# Mutating a helical minibinder against a Kp4 domain protein

The target is a killer toxin Kp4 domain-containing protein from Aspergillaceae, and the sequence used here may be just one domain of it.

Target sequence: MKSIAFLLLAVPLSLADNCRPNIQYCGYNLLKRGNYYAQINDALRDANQPTDETHVDQGLFWCTGGANGEITFISFCQSGCHDGGTGRSDWCN

Starting binder, 85 residues: NLIREMIRETERRQNIVRAMMQPVAVALLAAQRAARRAREQQEQQSPEEIERARQYRQRLLQELQELSQPADGYSARIRFLESLL

The two are predicted to dock like this:
Amino acid sequence: MKSIAFLLLAVPLSLADNCRPNIQYCGYNLLKRGNYYAQINDALRDANQPTDETHVDQGLFWCTGGANGEITFISFCQSGCHDGGTGRSDWCN
Amino acid sequence: NLIREMIRETERRQNIVRAMMQPVAVALLAAQRAARRAREQQEQQSPEEIERARQYRQRLLQELQELSQPADGYSARIRFLESLL
Repeated sequence: MKSIAFLLLAVPLSLADNCRPNIQYCGYNLLKRGNYYAQINDALRDANQPTDETHVDQGLFWCTGGANGEITFISFCQSGCHDGGTGRSDWCN
Repeated sequence: NLIREMIRETERRQNIVRAMMQPVAVALLAAQRAARRAREQQEQQSPEEIERARQYRQRLLQELQELSQPADGYSARIRFLESLL
């Protein structure tokens, strides 16, 4: 009847302002929303993209949602990434 | 207010399309990660396997773009309706 102490190694990368599921975000909007810099860099590396500041800010990312707020790199916006407004997807110009 | 109700209905329809996009986006991320693992682990792949994997990722991207067109149309409609408030 002795319980093993929980070793909570499953650390959710939860943020108070997780991105909204099924919405696309410019990288700069994700950065305003929360601490997404590490996740953006991982998504860029997953897609074999540069990780410079321009690719971070002007990349377009899909939010899968859930507790972890996973994002997927969709495209680099060569002409800039447009803010679609609160609750709406952003898009490449 | 009738305009606000039209906005909510348009958002509901948009959410349905975006839910259809989610499994495609998940598959794309998985395919990107598999390609990254192969690069980083120097897995031996034939040129044909590499090209096939690249074409798969391109098909997923194309499918996302095709589904995003109606979703983007709903966004434009929502912006127009909001301008009438």

The site is built mostly from strands, which supply the target's N22, Q24, W62, T72 and I74. Its loops add T64, E70, R88, S89 and W91, and a helix adds D46. Aromatic and aliphatic surface is therefore mixed with polar groups and both kinds of charge.

The binder meets this site with two helices. At the start, the first lies across the target's N22, W62 and T72 and reaches its acidic D46 and E70, while the second touches its I74 and R88. Each variant is made from the running best and compared with it. All structures and binding effects described here are computed, not measured at the bench.

## R18Q+Q32Y

On the binder's first helix, R18 rests against target N22, while Q32 contacts target D46 and A47 and hydrogen-bonds to the backbone of target F73. The predicted effect of R18Q+Q32Y on binding is strongly unfavorable. The variant has no reliable placement on the target, so neither mutation can be singled out. The starting design stays.

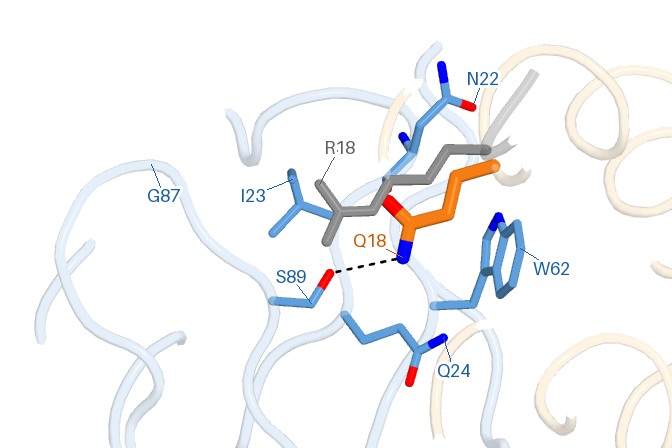
R18Q near target N22, W62 and S89, with the old side chain gray, the new one orange and target residues blue. Here and below, any dashes link polar atoms that lie close in one sampled model; the text follows the consensus of the predictions, so the two can differ.

## R13M

Binder R13, earlier in the same helix, makes no lasting contact with the target. The R13M variant is predicted to bind about equally well. Methionine finds no partner either, which suggests that this position contributes little to the interface. The mutation is not kept.

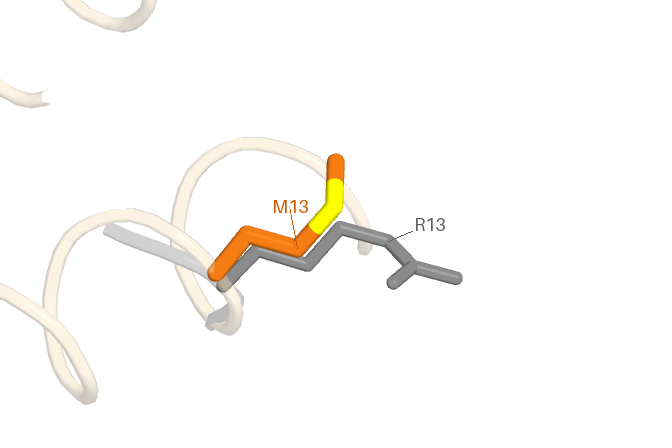
R13M, with the old binder laid onto the new pose and no target residue near enough to draw.

## Q22N+Q32R

Binder Q22 sits against target N22 and T64, and binder Q32 against target D46, A47 and F73. Together, the mutations severely impair modelled binding. Arginine might seem a natural partner for the target's D46, but no trustworthy pose emerges to show such a pairing. Both are discarded.

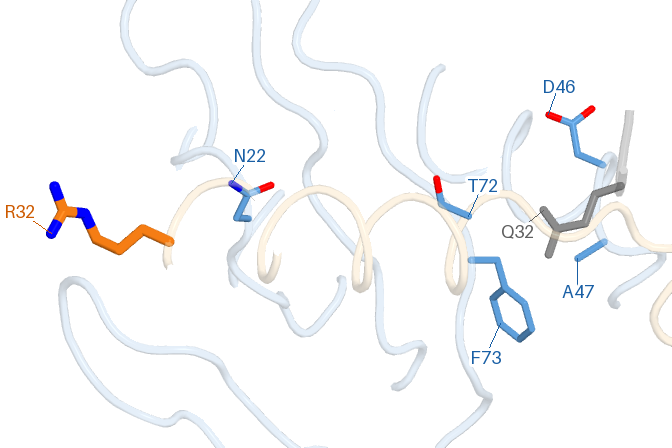
Q32R, superposed on the earlier design's pose, with target D46, A47, T72 and F73.

## Q22N

Here binder Q22, with its contacts to target N22 and T64, is shortened by one methylene on its own. The prediction is strongly favorable, and Q22N becomes the running best.

The asparagine still touches target N22, but now also lies against target W62 and hydrogen-bonds to it. A turn further along, binder V26 picks up target T64. The shorter side chain probably places its amide where W62 can use it, and may let the helix settle more snugly. The result also casts suspicion on Q32R in the preceding pair.

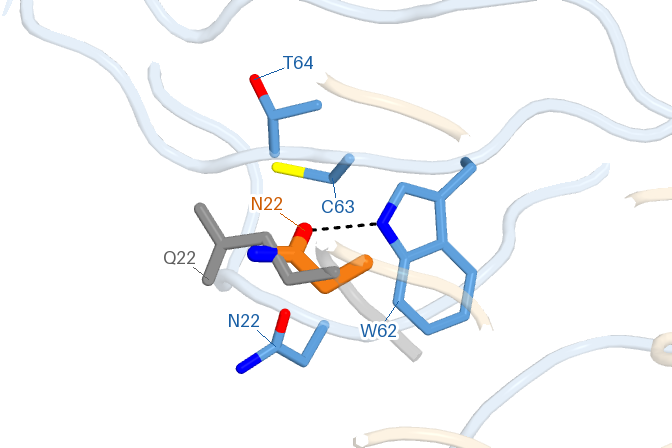
Q22N with target N22, W62, C63 and T64.

## Q32Y

In the new running best, binder Q32 leans on target D46. The Q32Y variant is expected to bind far worse and is dropped. No dependable complex is obtained, so the contacts offer no explanation. We learn only that this particular binder does not accommodate the swap by itself.

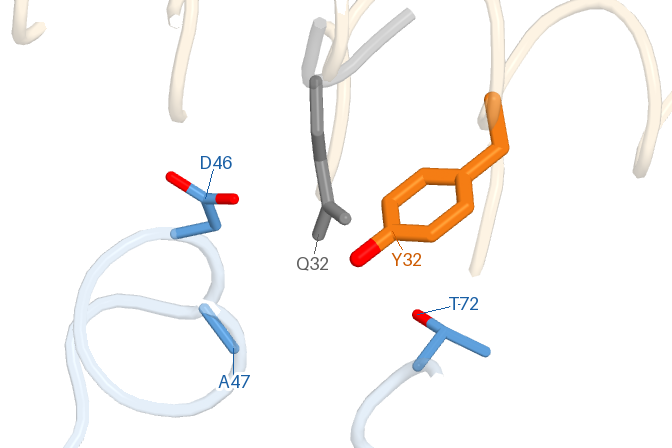
Q32Y, superposed on the earlier design's pose, with target D46, A47 and T72.

## L28R+R79Q

Binder L28, on the first helix, grazes target T72 and F73, and binder R79, on the second, lies against target W91. Introducing L28R+R79Q greatly weakens predicted binding and leaves the pose uncertain. A charge in place of leucine could be costly beside the strand, but the two mutations are not separated, and neither is kept.

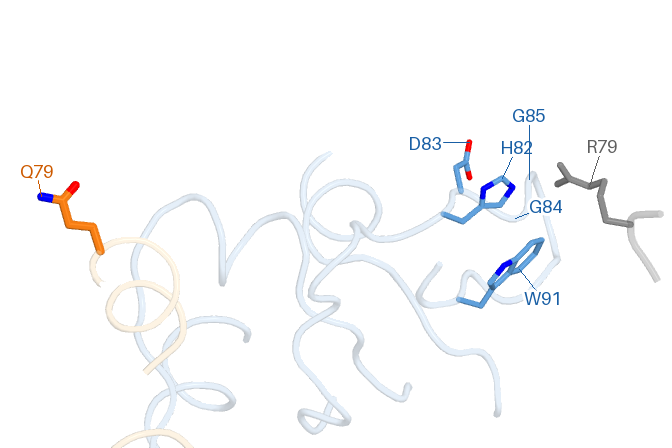
R79Q, superposed on the earlier design's pose, with target H82, D83 and W91.

## D72A

Binder D72, on the second helix, touches target W91 and hydrogen-bonds to target Q24 and the backbone of target C92. D72A is computed to be highly unfavorable. Alanine keeps the contact with W91 but loses both hydrogen bonds, so the carboxylate is very likely what matters, tying the helix to a target strand and loop at once. Aspartate stays.

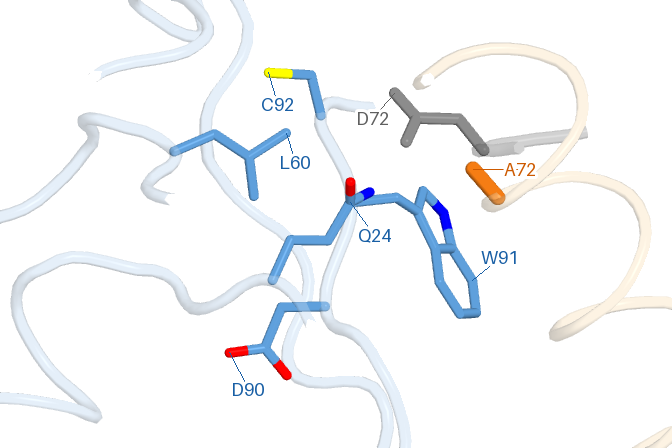
D72A with target Q24, W91 and C92.

## L29M+R33I

Binder L29 covers target T64, E70, I71 and T72, and binder R33, a turn away, forms a salt bridge with target E70. The L29M+R33I variant is predicted to bind much more weakly and is rejected. Its placement is unresolved. Isoleucine cannot make that salt bridge, which is one plausible cost, although methionine may contribute too.

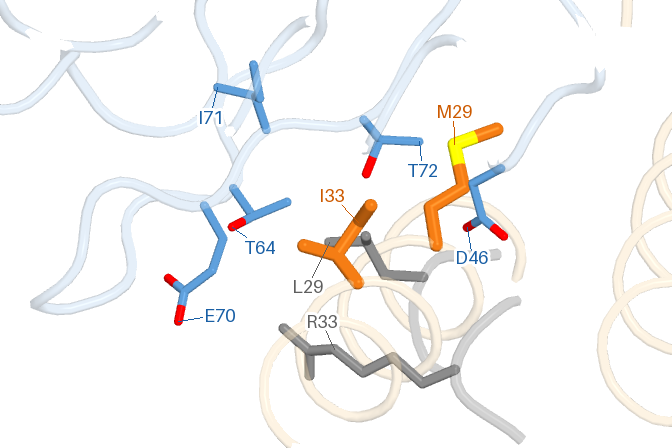
L29M+R33I with target T64, E70, I71 and T72.

## L29V

This time only binder L29 changes, over the same patch of target T64 and E70 to T72. Valine impairs modelled binding, so leucine is retained. The new side chain still meets target E70 and T72 but no longer reaches T64 or I71. Being shorter and branched close to the backbone, it probably covers the patch less well in this pose.

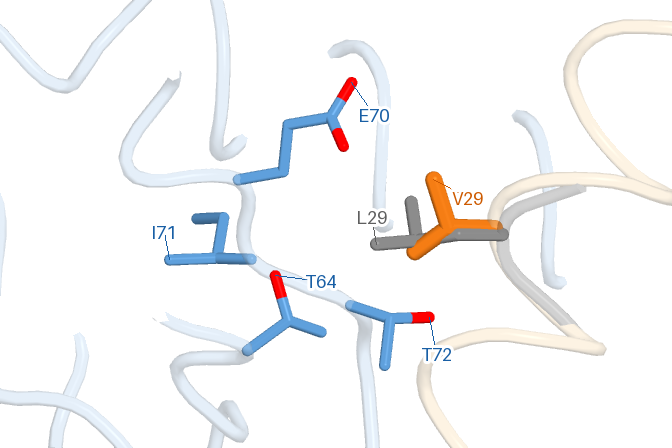
L29V with target T64, E70, I71 and T72.

## R18Y

In the running best, binder R18 lies against target W62 and hydrogen-bonds to target S89. The computed effect of R18Y is very unfavorable, and it is set aside. There is no credible pose to inspect, but a rigid ring may be unable to follow W62 and reach S89 as a flexible polar side chain can.

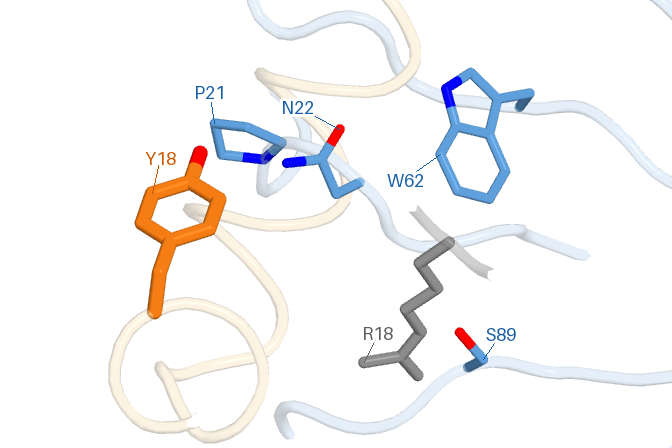
R18Y, superposed on the earlier design's pose, with target N22, W62 and S89.

## R18K+L29I+L64K

Three binder contacts change together: R18 with target W62 and S89, L29 with the patch around target T72, and second-helix L64 with target I74. This variant is expected to bind far worse and is not kept. It has no well-defined pose. Lysine is chemically a poor partner for I74, but any of the three mutations could be responsible.

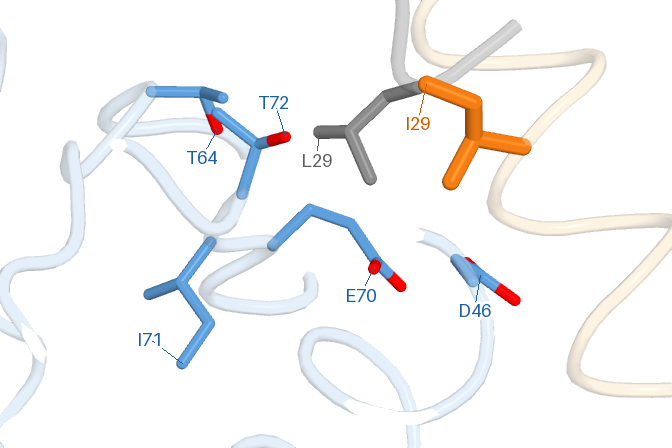
L29I with target T64, E70, I71 and T72.

## S68T

Binder S68, on the second helix, only brushes target Q24, L60 and I74. Adding a methyl group through S68T weakens predicted binding. Threonine settles against target I74, and elsewhere binder E11 gains a salt bridge to target R88, so the contacts do not explain the loss. Perhaps the branched side chain shifts the helix unhelpfully. Serine stays.

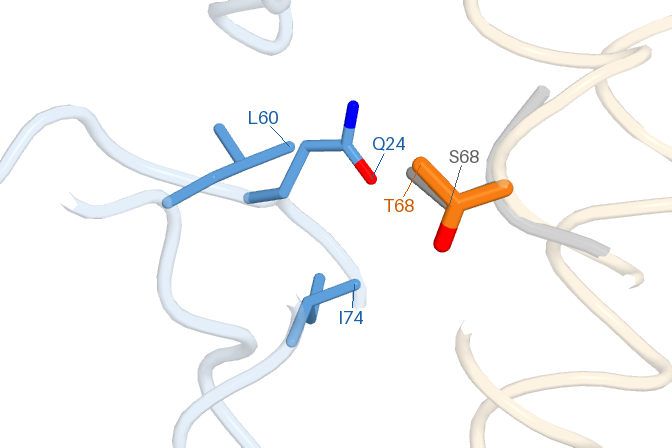
S68T with target Q24, L60 and I74.

## L61M+S75D

Along the second helix, binder L61 rests on target F73 and I74, and binder S75 on target W91. The pair is predicted to be strongly unfavorable and is discarded. Methionine makes only a glancing contact with I74, while aspartate leaves W91 and merely skims target R88. Packing loosens at both places, and either could account for the decline.

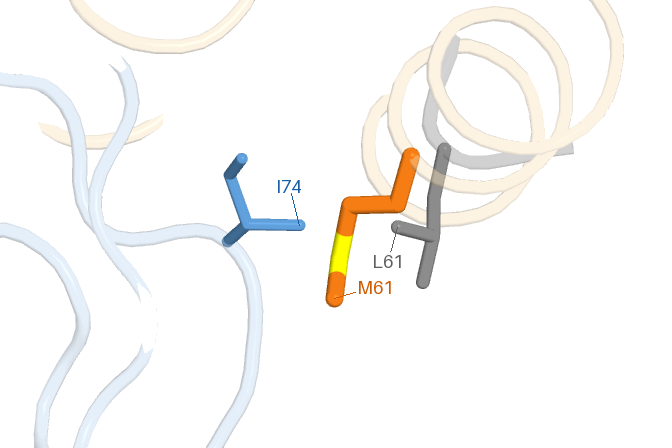
L61M beside target I74, with the old binder laid onto the new pose.

## N22Q+Q32Y+Q62R

Binder N22 touches target N22 and hydrogen-bonds to target W62, binder Q32 contacts target D46, and binder Q62 has no regular partner. The triple variant is modelled to bind far worse, cannot be placed with confidence and is dropped. That is consistent with what came before, since it reverses Q22N and adds Q32Y, already costly in this background. Little can be said about Q62R.

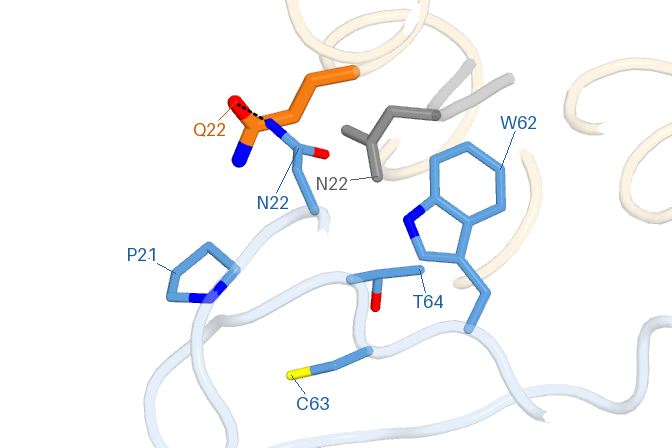
N22Q with target N22, W62 and T64.

## Q32R+I78Y+E82F

Binder Q32 meets target D46. Near the end of the second helix, binder I78 grazes target R88 and binder E82 forms a salt bridge with it. These mutations sharply reduce predicted binding and are rejected. The pose is again uncertain. Phenylalanine removes the charge facing R88, and Q32R has appeared in a poor variant before, but the blame cannot be divided.

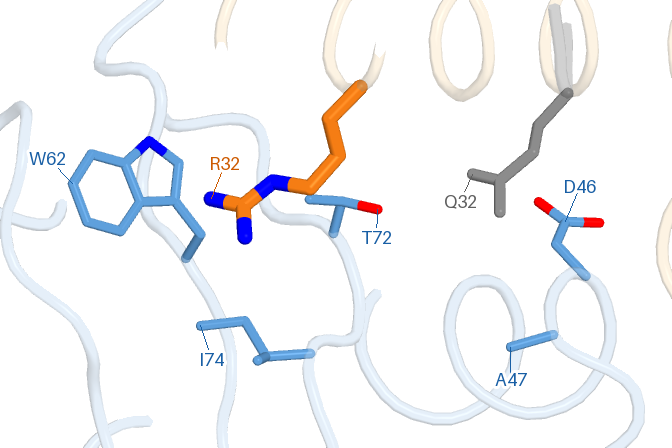
Q32R, superposed on the earlier design's pose, with target D46, A47 and T72.

## N22L+S75F+A76W

Binder N22 holds its hydrogen bond to target W62, while the binder's small S75 and A76 both touch target W91. Making all three larger and more hydrophobic is computed to be very unfavorable, and none is kept.

Leucine contacts target N22 and T64, as the original glutamine did, but not W62, and binder V26 loses T64. Phenylalanine reaches target R88 and W91, whereas the new tryptophan finds no stable contact. Undoing the arrangement around W62 is a likely cost, though the added bulk may also matter.

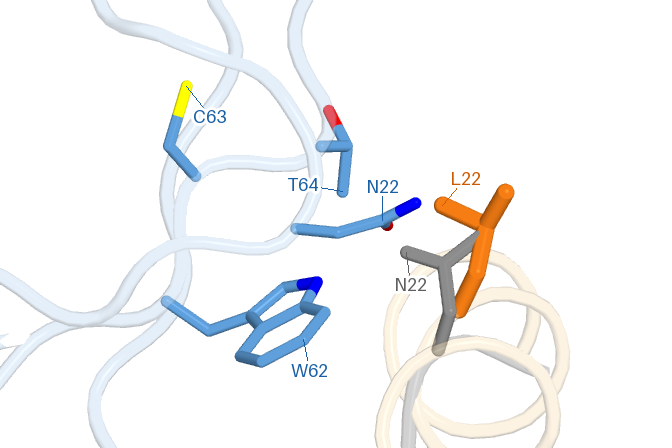
N22L with target N22, W62 and T64.

## E82Q

Binder E82 forms a salt bridge with target R88, and glutamine keeps its shape while removing its charge. The E82Q variant is predicted to bind far worse, with the amide only just touching R88. Because so little else changes, this is good evidence that the charge itself holds this end of the helix. Glutamate stays.

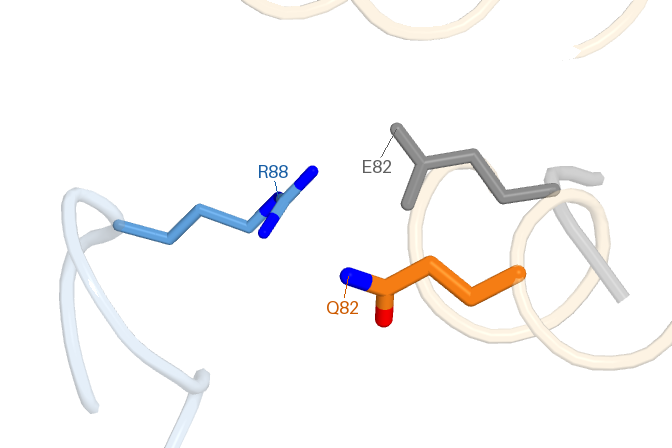
E82Q with target R88.

## R18Q+P70I

Binder R18 contacts target W62 and hydrogen-bonds to target S89, while binder P70, in the second helix, has no steady contact with the target. Introducing R18Q+P70I improves predicted binding, and the variant becomes the running best.

Glutamine preserves both of arginine's interactions, so a positive charge seems unnecessary there. Isoleucine makes no lasting contact, but replacing proline could regularize the helix. Nearby, binder S68 gains a hydrogen bond to target Q24, while on the other helix binder L29 comes off target T72. Neither mutation is tested alone, so the credit belongs to the pair.

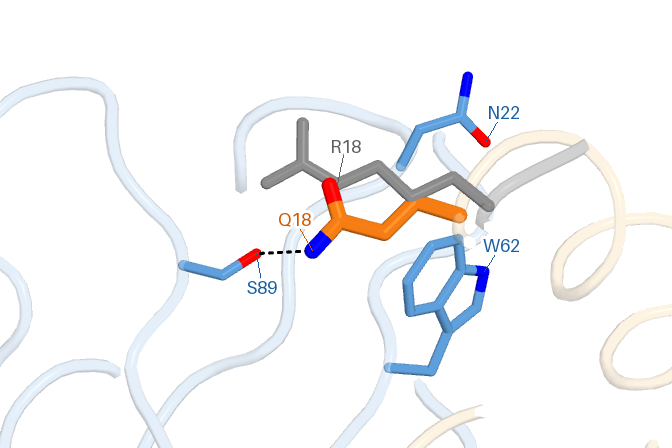
R18Q with target N22, W62 and S89.

## Q32Y+R36K+R79N

Binder Q32 rests against target D46, binder R36 forms a salt bridge with that same aspartate, and binder R79 lies on target W91. The combination is predicted to be favorable, and it becomes the running best.

Tyrosine keeps the contact with D46 and asparagine the contact with W91, while lysine gives up the salt bridge. These contacts do not explain the gain. Q32Y was damaging alone in an earlier background, so its effect appears to depend on context. Replacing R36, one turn away, might make room for the ring, but R79N or the inherited R18Q+P70I could equally matter.

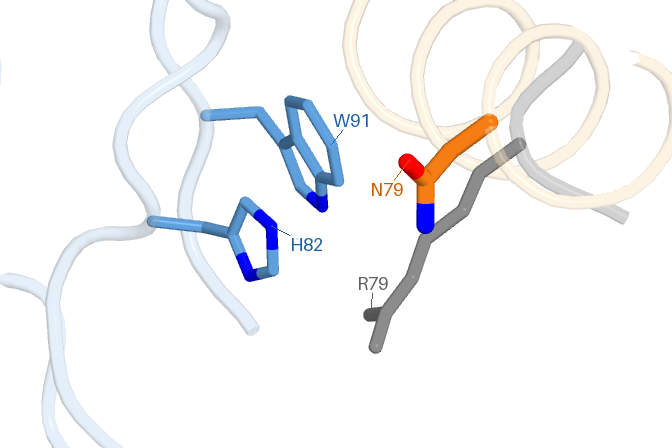
R79N with target H82 and W91.

## The final design

The best design overall carries R18Q+Q22N+Q32Y+R36K+P70I+R79N. It is predicted to bind far better than the starting design, with a confidently modelled interface.

Final sequence: NLIREMIRETERRQNIVQAMMNPVAVALLAAYRAAKRAREQQEQQSPEEIERARQYRQRLLQELQELSQIADGYSARINFLESLL

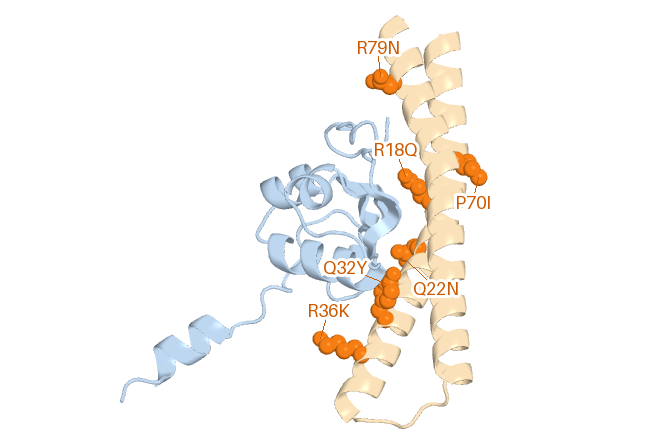
The final complex, with the target pale blue, the binder pale orange and side chains that differ from the start as orange spheres.

## What the target wants from a binder

On the first helix, the predictions favor a close fit around target W62, supplied by binder Q18, M21, N22 and A25. The clearest gain comes from the short amide at binder position 22, which hydrogen-bonds to W62. Position 18 suits a flexible polar residue that also reaches target S89. Further along, binder V26 and L28 cover target T64 and T72, and binder R33 pairs with target E70.

On the second helix, they favor two acids: binder D72 for target Q24 and the C92 backbone, and binder E82 for target R88, which binder E11 also engages in the final model. The binder's L61 and L64 give target I74 aliphatic partners, and its Q65 hydrogen-bonds to that residue's backbone. Binder S68 offers a small hydroxyl to target Q24, and binder S75 and N79 sit against target W91.

The predictions argue against removing either second-helix charge, and against tyrosine at binder position 18, valine at 29 or threonine at 68. Arginine at 32 and bulky residues at 75 and 76 appear only in poorly performing combinations, so those warnings are weaker. Tyrosine at 32 is favored only as part of the final combination and should not be assumed to help on its own.